Mutations in a minibinder against an Arthrobacter anti-sigma factor

The target is an anti-sigma factor from an unclassified Arthrobacter: AAIAIGSVTVAQNVSDPSLQEQVVEASDVRSESLEIPAGGTADVALSESVGAAVVTLHDVPAPPPGKVYQMWRLPQSGSAPESVGTMTGEDVSDTQTTVLQDFDDYSAVAITVEPEGGSETPTMPIIAQIPLGA

Starting binder: SMTFEELFNESLKKAMKLLGGQEENPWKVIEGIGLLQQLLVNKYKHPEDKEGEKKIEEQIEKIIKYMPEEKREEARKALEEFKEKFEEIFKNQ

Co-folded model of the target and the binder:
């Protein structure tokens, strides 16, 4: 289970600055700022021409001790969510940015609280959900 | 007093019960409730957005469509209760 979920974190993406910049500067960019029930905000910027979405978390509370947040992509088909990666309290203590490609196949990104190392499937509840649709 | 997490899980449990267990696509219902939660947060934090209530009502209808026709009134009642309880939790924050 731990191996299948992976210990991969999403804290840093080597492609973030250039692809993120392309999305933000694209003429077709769509942006939204969403409030998170337990605190903080999620900003999403999408560009169909660039083919990427940029999700940025601001001021999100740290997960409970011994836990991490895990980010999931929710397929449009309704199939099981697919892990993007995990985020520790350190990852979210400042601003956490994630770049997603091929977002047309997904309706949303969801965040859950999971054990360290993450989970194979999300543990309810979803604590944040960021629509990717148009 | 109930937390957002407890409310989410209670609402999901009720919705899955109305679906009769493992039927259909549980992830679409889960996603539906997650979006409803997000729309509620946005409405209460941004009351200047006049489309908030419309979006919430549309999302409730989308969730209800996953239910068997004979269960849709019960589902609507449960989702309206979720909305009311969500507002109570939010106001007490």

All structures here are computed, so every effect on binding is a prediction rather than a measurement.

1. L35M and K45E alter helix 2 of the starting binder, where Leu35 grazes target Gln129 and Pro131 and Lys45 forms a salt bridge with target Glu35. The variant is predicted to bind much worse. It cannot be placed reliably on the target. Repulsion between the new glutamate and target Glu35 is plausible, although L35M may contribute.

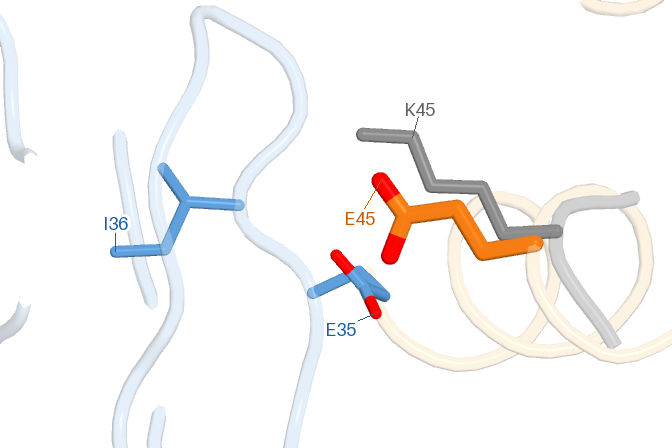
K45E overlaid on the earlier pose near target Glu35 and Ile36, with the old side chain gray, the new one orange and target residues blue. In every panel, a dashed line is a polar contact in that particular model; the description keeps to bonds found in a majority of the models.

2. Q38L replaces a helix 2 glutamine that hydrogen-bonds to the backbone of target Glu35. Predicted binding is much better, and the variant becomes the incumbent, the design on which further mutations are made. Binder Leu38 rests against target Leu34 and Pro131, suggesting that covering these nonpolar strand residues is worth more than the hydrogen bond.

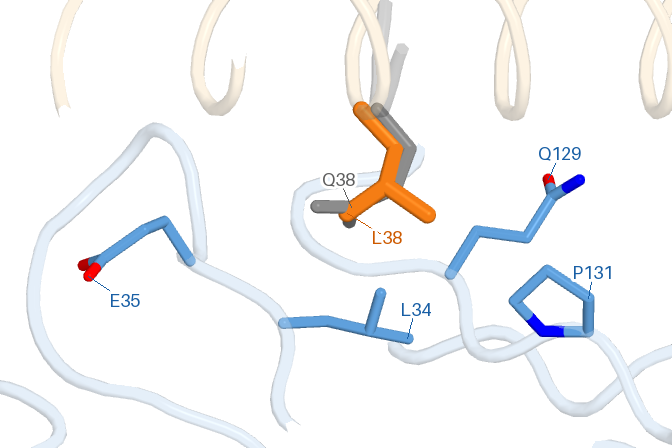
Q38L with target Leu34, Glu35, Gln129 and Pro131.

3. One helical turn along, N42F changes an asparagine that touches target Leu34 and Glu35 and hydrogen-bonds to the latter's backbone. The mutation is predicted to be very harmful. No dependable binding mode emerges, probably because phenylalanine adds bulk and cannot supply that bond.

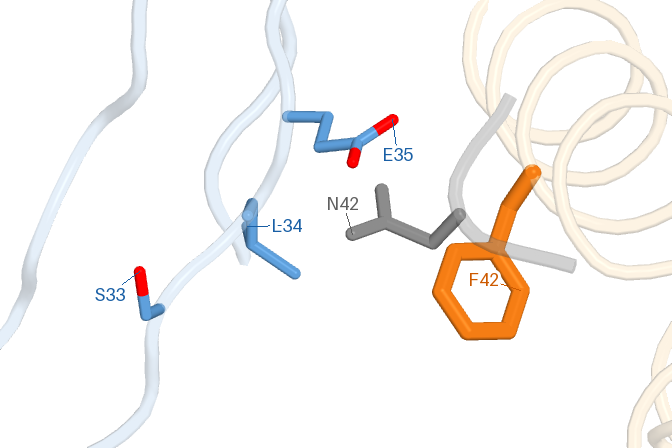
N42F with target Ser33, Leu34 and Glu35.

4. This variant combines E5D, N9Y, L38K and N42K. In helix 1, binder Glu5 and Asn9 touch target Pro125, with Asn9 also reaching Met124; binder Leu38 and Asn42 share target Leu34. It is predicted to bind much worse. Its placement is uncertain, and no mutation is isolated, but the lysines may sacrifice both nonpolar packing at position 38 and the backbone bond at 42.

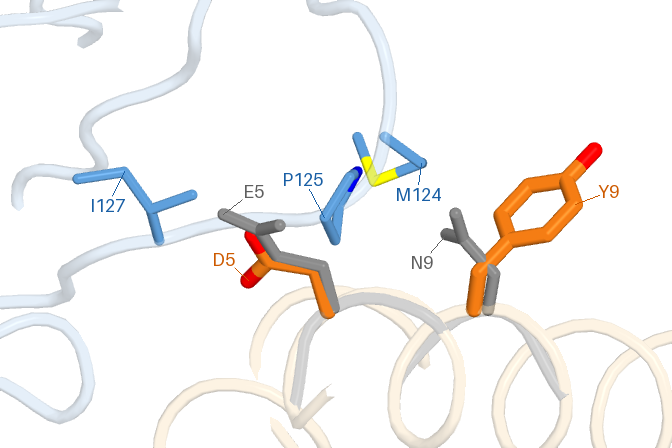
N9Y and E5D overlaid on the earlier pose near target Met124, Pro125 and Ile127.

5. N25L and E31F replace polar residues in helix 2. Binder Asn25 hydrogen-bonds to the backbone of target Gly78, while binder Glu31 touches target Leu74 and bonds to Ser107 and, through a backbone hydrogen bond, Gln129. The pair is predicted to be harmful. Leu25 makes no lasting contact, and Phe31 lies among target Leu74, Pro81, Ala110, Pro122, Met124 and Ile126. The binder shifts and helix 1 loses contacts with target Pro125 and Ile126, so the ring's packing may come at too high a price.

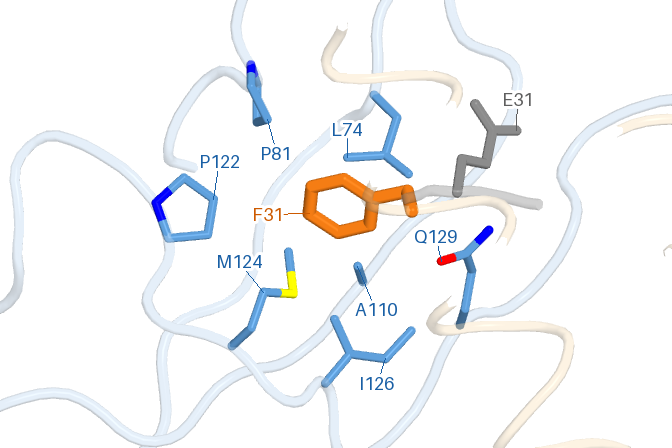
E31F with target Leu74, Pro81, Ala110, Pro122, Met124 and Ile126.

6. E5D shortens the binder residue beside target Pro125, and L38I reshapes the one against target Leu34 and Pro131. The variant is predicted to bind better and becomes the incumbent. Asp5 keeps its contact, while Ile38 meets target Leu34, Pro37 and Gln129. Branching nearer the backbone may fit this surface more closely, though the two mutations are not separated.

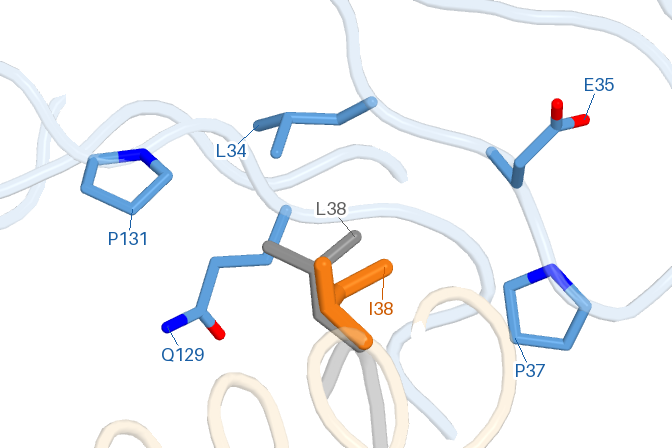
L38I with target Leu34, Pro37, Gln129 and Pro131.

7. I38Q returns the starting glutamine to the site bordered by target Leu34, Pro37 and Gln129. This reversal is predicted to be very harmful. Gln38 regains its bond to the backbone of target Glu35, but isoleucine's packing disappears, as does the bond from binder Gln37 to the backbone of target Ile126. Nonpolar contact again appears more valuable at position 38.

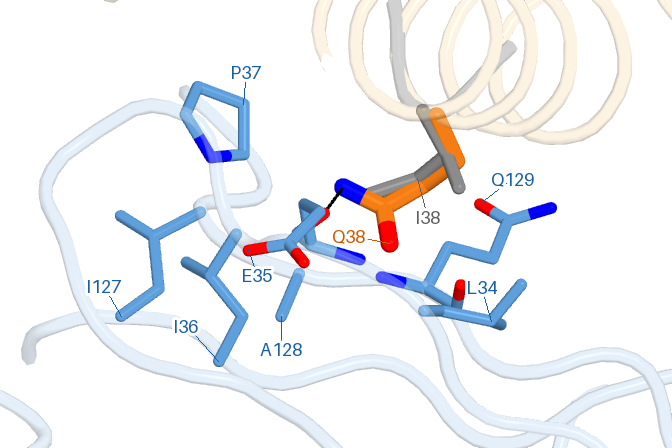
I38Q with target Leu34, Glu35, Pro37 and Gln129.

8. D5E and F8Y modify helix 1, where Asp5 touches target Pro125 and Phe8 covers target Met124, Pro125 and Ile126. The variant is predicted to bind much worse. Both new residues reach only Pro125, and binder Gln37 loses its bond to target Ile126. Since earlier incumbents carry Glu5, the likelier cause is tyrosine's hydroxyl, which may fit poorly against this nonpolar loop.

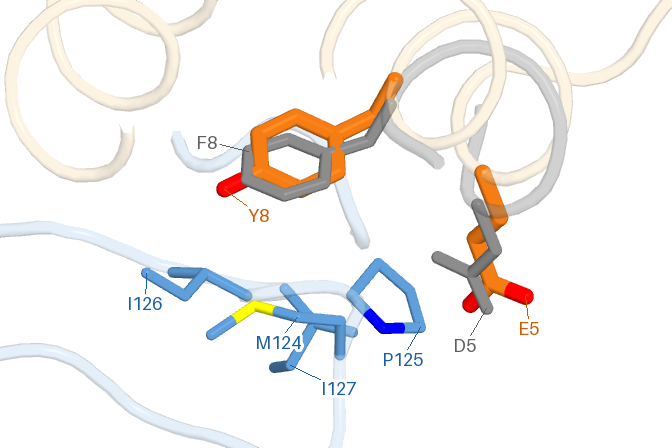
F8Y and D5E with target Met124, Pro125 and Ile126.

9. D5E now accompanies P26K, V41A and E57N. Binder Asp5 adjoins target Pro125, and binder Val41 touches target Glu35, Ile36 and Pro37; Pro26 in helix 2 and Glu57 in helix 3 have no persistent target contact. The set is predicted to be helpful, and all four mutations pass into the incumbent. Ala41 retains target Glu35 and Pro37, Glu5 retains Pro125, and binder Phe4 gains target Ala38, while Lys26 and Asn57 remain unengaged. A smaller residue at 41 may let the binder settle closer, but the contacts do not establish the cause.

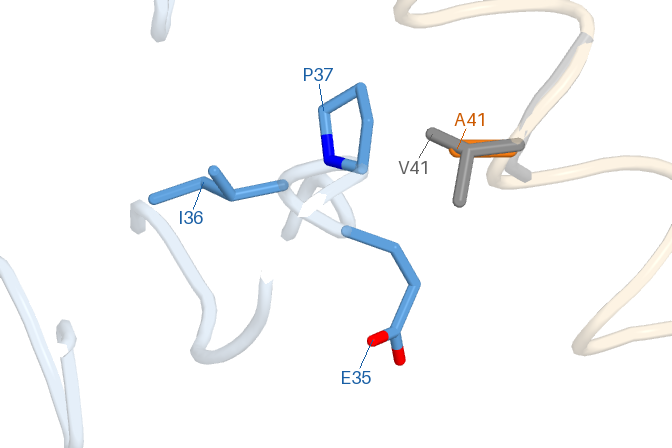
V41A with target Glu35, Ile36 and Pro37.

10. F4L, L12F, E31D and F90L span three helices. Binder Phe4 touches target Pro37 and Ala38, Leu12 touches target Met124, Glu31 bonds to target Ser107 and Gln129, and Phe90 brushes target Pro37. Predicted binding is much worse. Without a reliable complex, the cause is unclear; aspartate may be too short to reach Ser107, or the resized nonpolar residues may disturb packing.

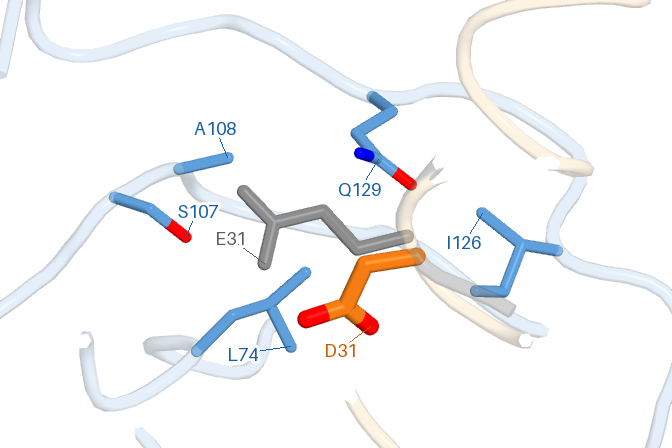
E31D with target Leu74, Ser107 and Gln129.

11. L35T and N42M replace the leucine skimming target Gln129 and Pro131 and the asparagine bonded to the backbone of target Glu35. Together they are predicted to be very harmful. The binder finds no convincing position. Methionine, like phenylalanine in variant 3, lacks the amide for that bond, and threonine may also destabilize helix 2.

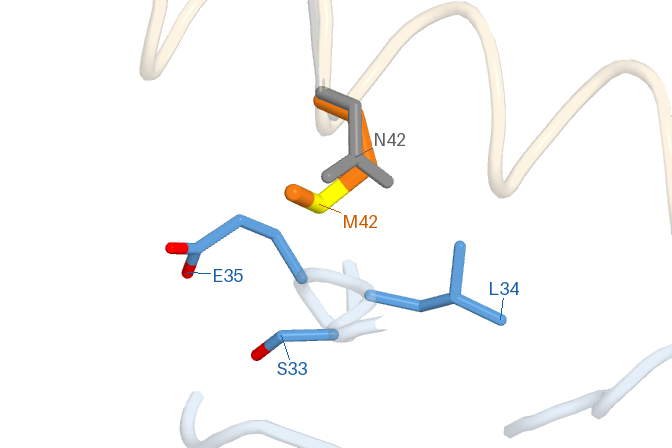
N42M overlaid on the earlier pose near target Ser33, Leu34 and Glu35.

12. I30D changes a helix 2 residue that lies against target Met124 and Ile126. The variant is predicted to bind much worse. No trustworthy arrangement results, most likely because burying a carboxylate against these nonpolar side chains strips away its water without offering a polar partner.

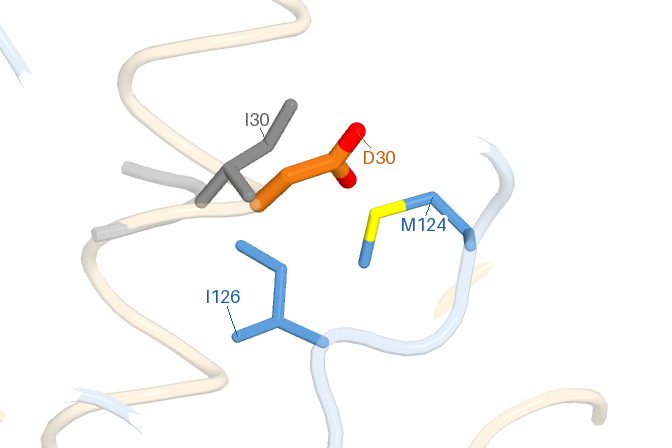
I30D with target Met124 and Ile126.

13. W27Y and K45Y lie toward opposite ends of helix 2. Binder Trp27 spans target Ala80, Pro81, Pro122 and Met124, and Lys45 leans on target Glu35. The combination is predicted to be very harmful. New contacts cannot be assigned with confidence. Tyrosine may be too small to bridge the two target loops as tryptophan does, though K45Y could share responsibility.

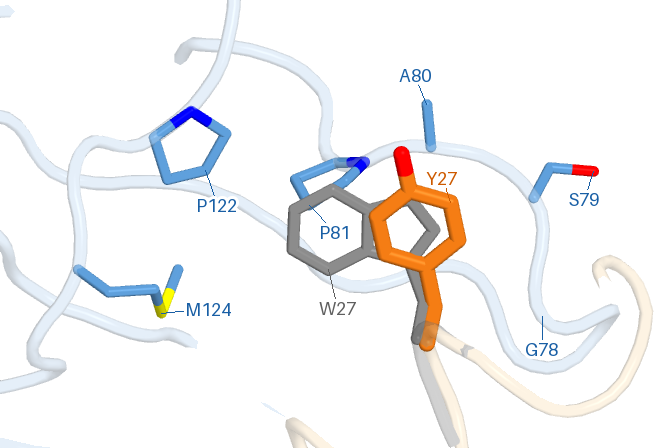
W27Y overlaid on the earlier pose near target Ala80, Pro81, Pro122 and Met124.

14. E5I, I30Y, E31K and N42Q change binder residues that contact, respectively, target Pro125, the Met124 and Ile126 patch, Ser107 and the Glu35 backbone. This variant is predicted to bind much worse. Its binding mode is unresolved. Crowding at position 30 and disrupted hydrogen bonds at 31 and 42 are all possible causes.

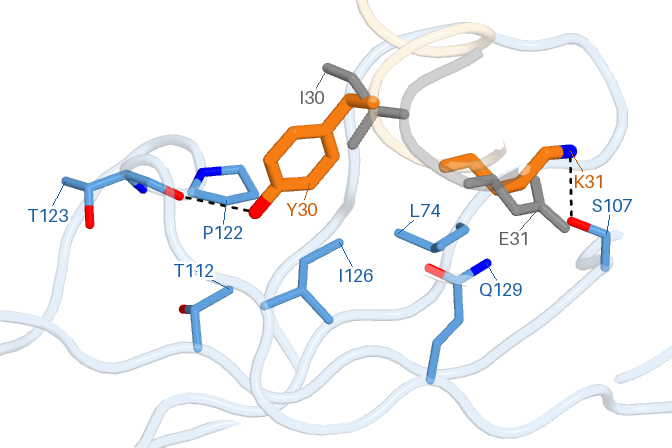
E31K and I30Y with target Leu74, Ser107, Pro122, Ile126 and Gln129.

15. L12Y, L35Q, Q37R and I38S are made together. Binder Leu12 touches target Met124, Leu35 sits at the interface edge, and Gln37 and Ile38 both meet target Pro37, with Gln37 also bonding to target Ile126. The set is predicted to be very harmful. Tyr12, Gln35 and Arg37 preserve their predecessors' contacts, and Arg37 adds target Ile127, but Ser38 only grazes target Gln129 and helix 1 loses contacts. Lost packing at position 38 is a likely contributor, consistent with variant 7.

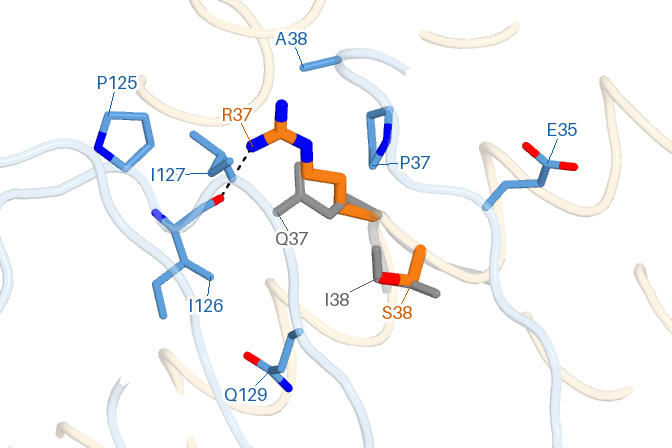
Q37R and I38S with target Pro37, Ile126, Ile127 and Gln129.

16. E31L and K45R replace the glutamate bonded to target Ser107 and Gln129 and the lysine beside target Glu35. The variant is predicted to bind worse. Leu31 keeps target Leu74 and the backbone bond with Gln129 and gains Met124, but loses Ser107; Arg45 bonds to the backbone of target Pro37. As in variant 5, the binder shifts at the expense of helix 1 contacts, suggesting that Glu31 helps set its orientation, although neither variant isolates that position.

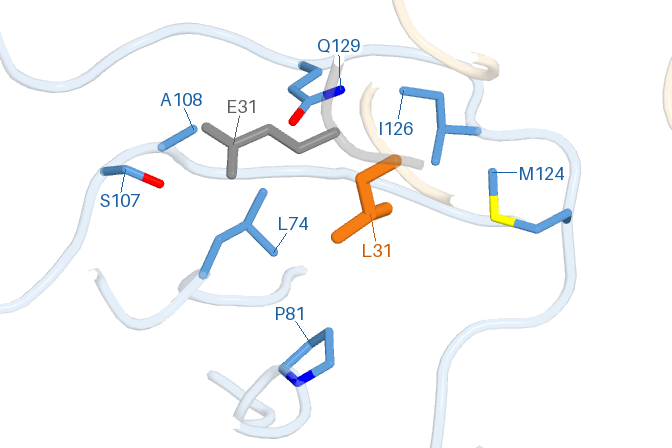
E31L with target Leu74, Ser107, Met124 and Gln129.

The best design overall is variant 9, which is predicted to bind much better than the start and differs from it by P26K, Q38I, V41A and E57N.

Final binder: SMTFEELFNESLKKAMKLLGGQEENKWKVIEGIGLLQILLANKYKHPEDKEGEKKINEQIEKIIKYMPEEKREEARKALEEFKEKFEEIFKNQ

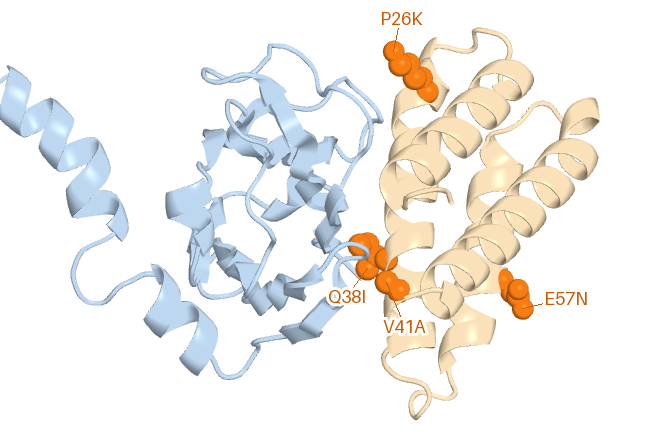
The final complex, with the target pale blue, the binder pale orange and side chains that differ from the start as orange spheres.

The predictions favor a binder that covers the target's loop from Pro122 to Ile126 with nonpolar side chains: phenylalanine at position 8, leucine at 12, tryptophan at 27 and isoleucine at 30. Along target Leu34 to Ala38, they favor a branched nonpolar residue at binder position 38, the clearest single gain, with Phe4 and a small residue at 41 against target Pro37. The evidence for Ala41, and for isoleucine over leucine at 38, comes only from combined mutations.

Around this packing, the predictions favor keeping the hydrogen bonds from binder Glu31 to target Ser107, Gln37 to the target Ile126 backbone and Asn42 to the target Glu35 backbone, with binder Lys45 and His46 beside that same glutamate. Single mutations argue against aspartate at 30, glutamine at 38 and phenylalanine at 42. Less directly, combined mutations argue against tyrosine at 8 or 27, an acid at 45, and trading the polar bonding of Glu31 for more nonpolar contact.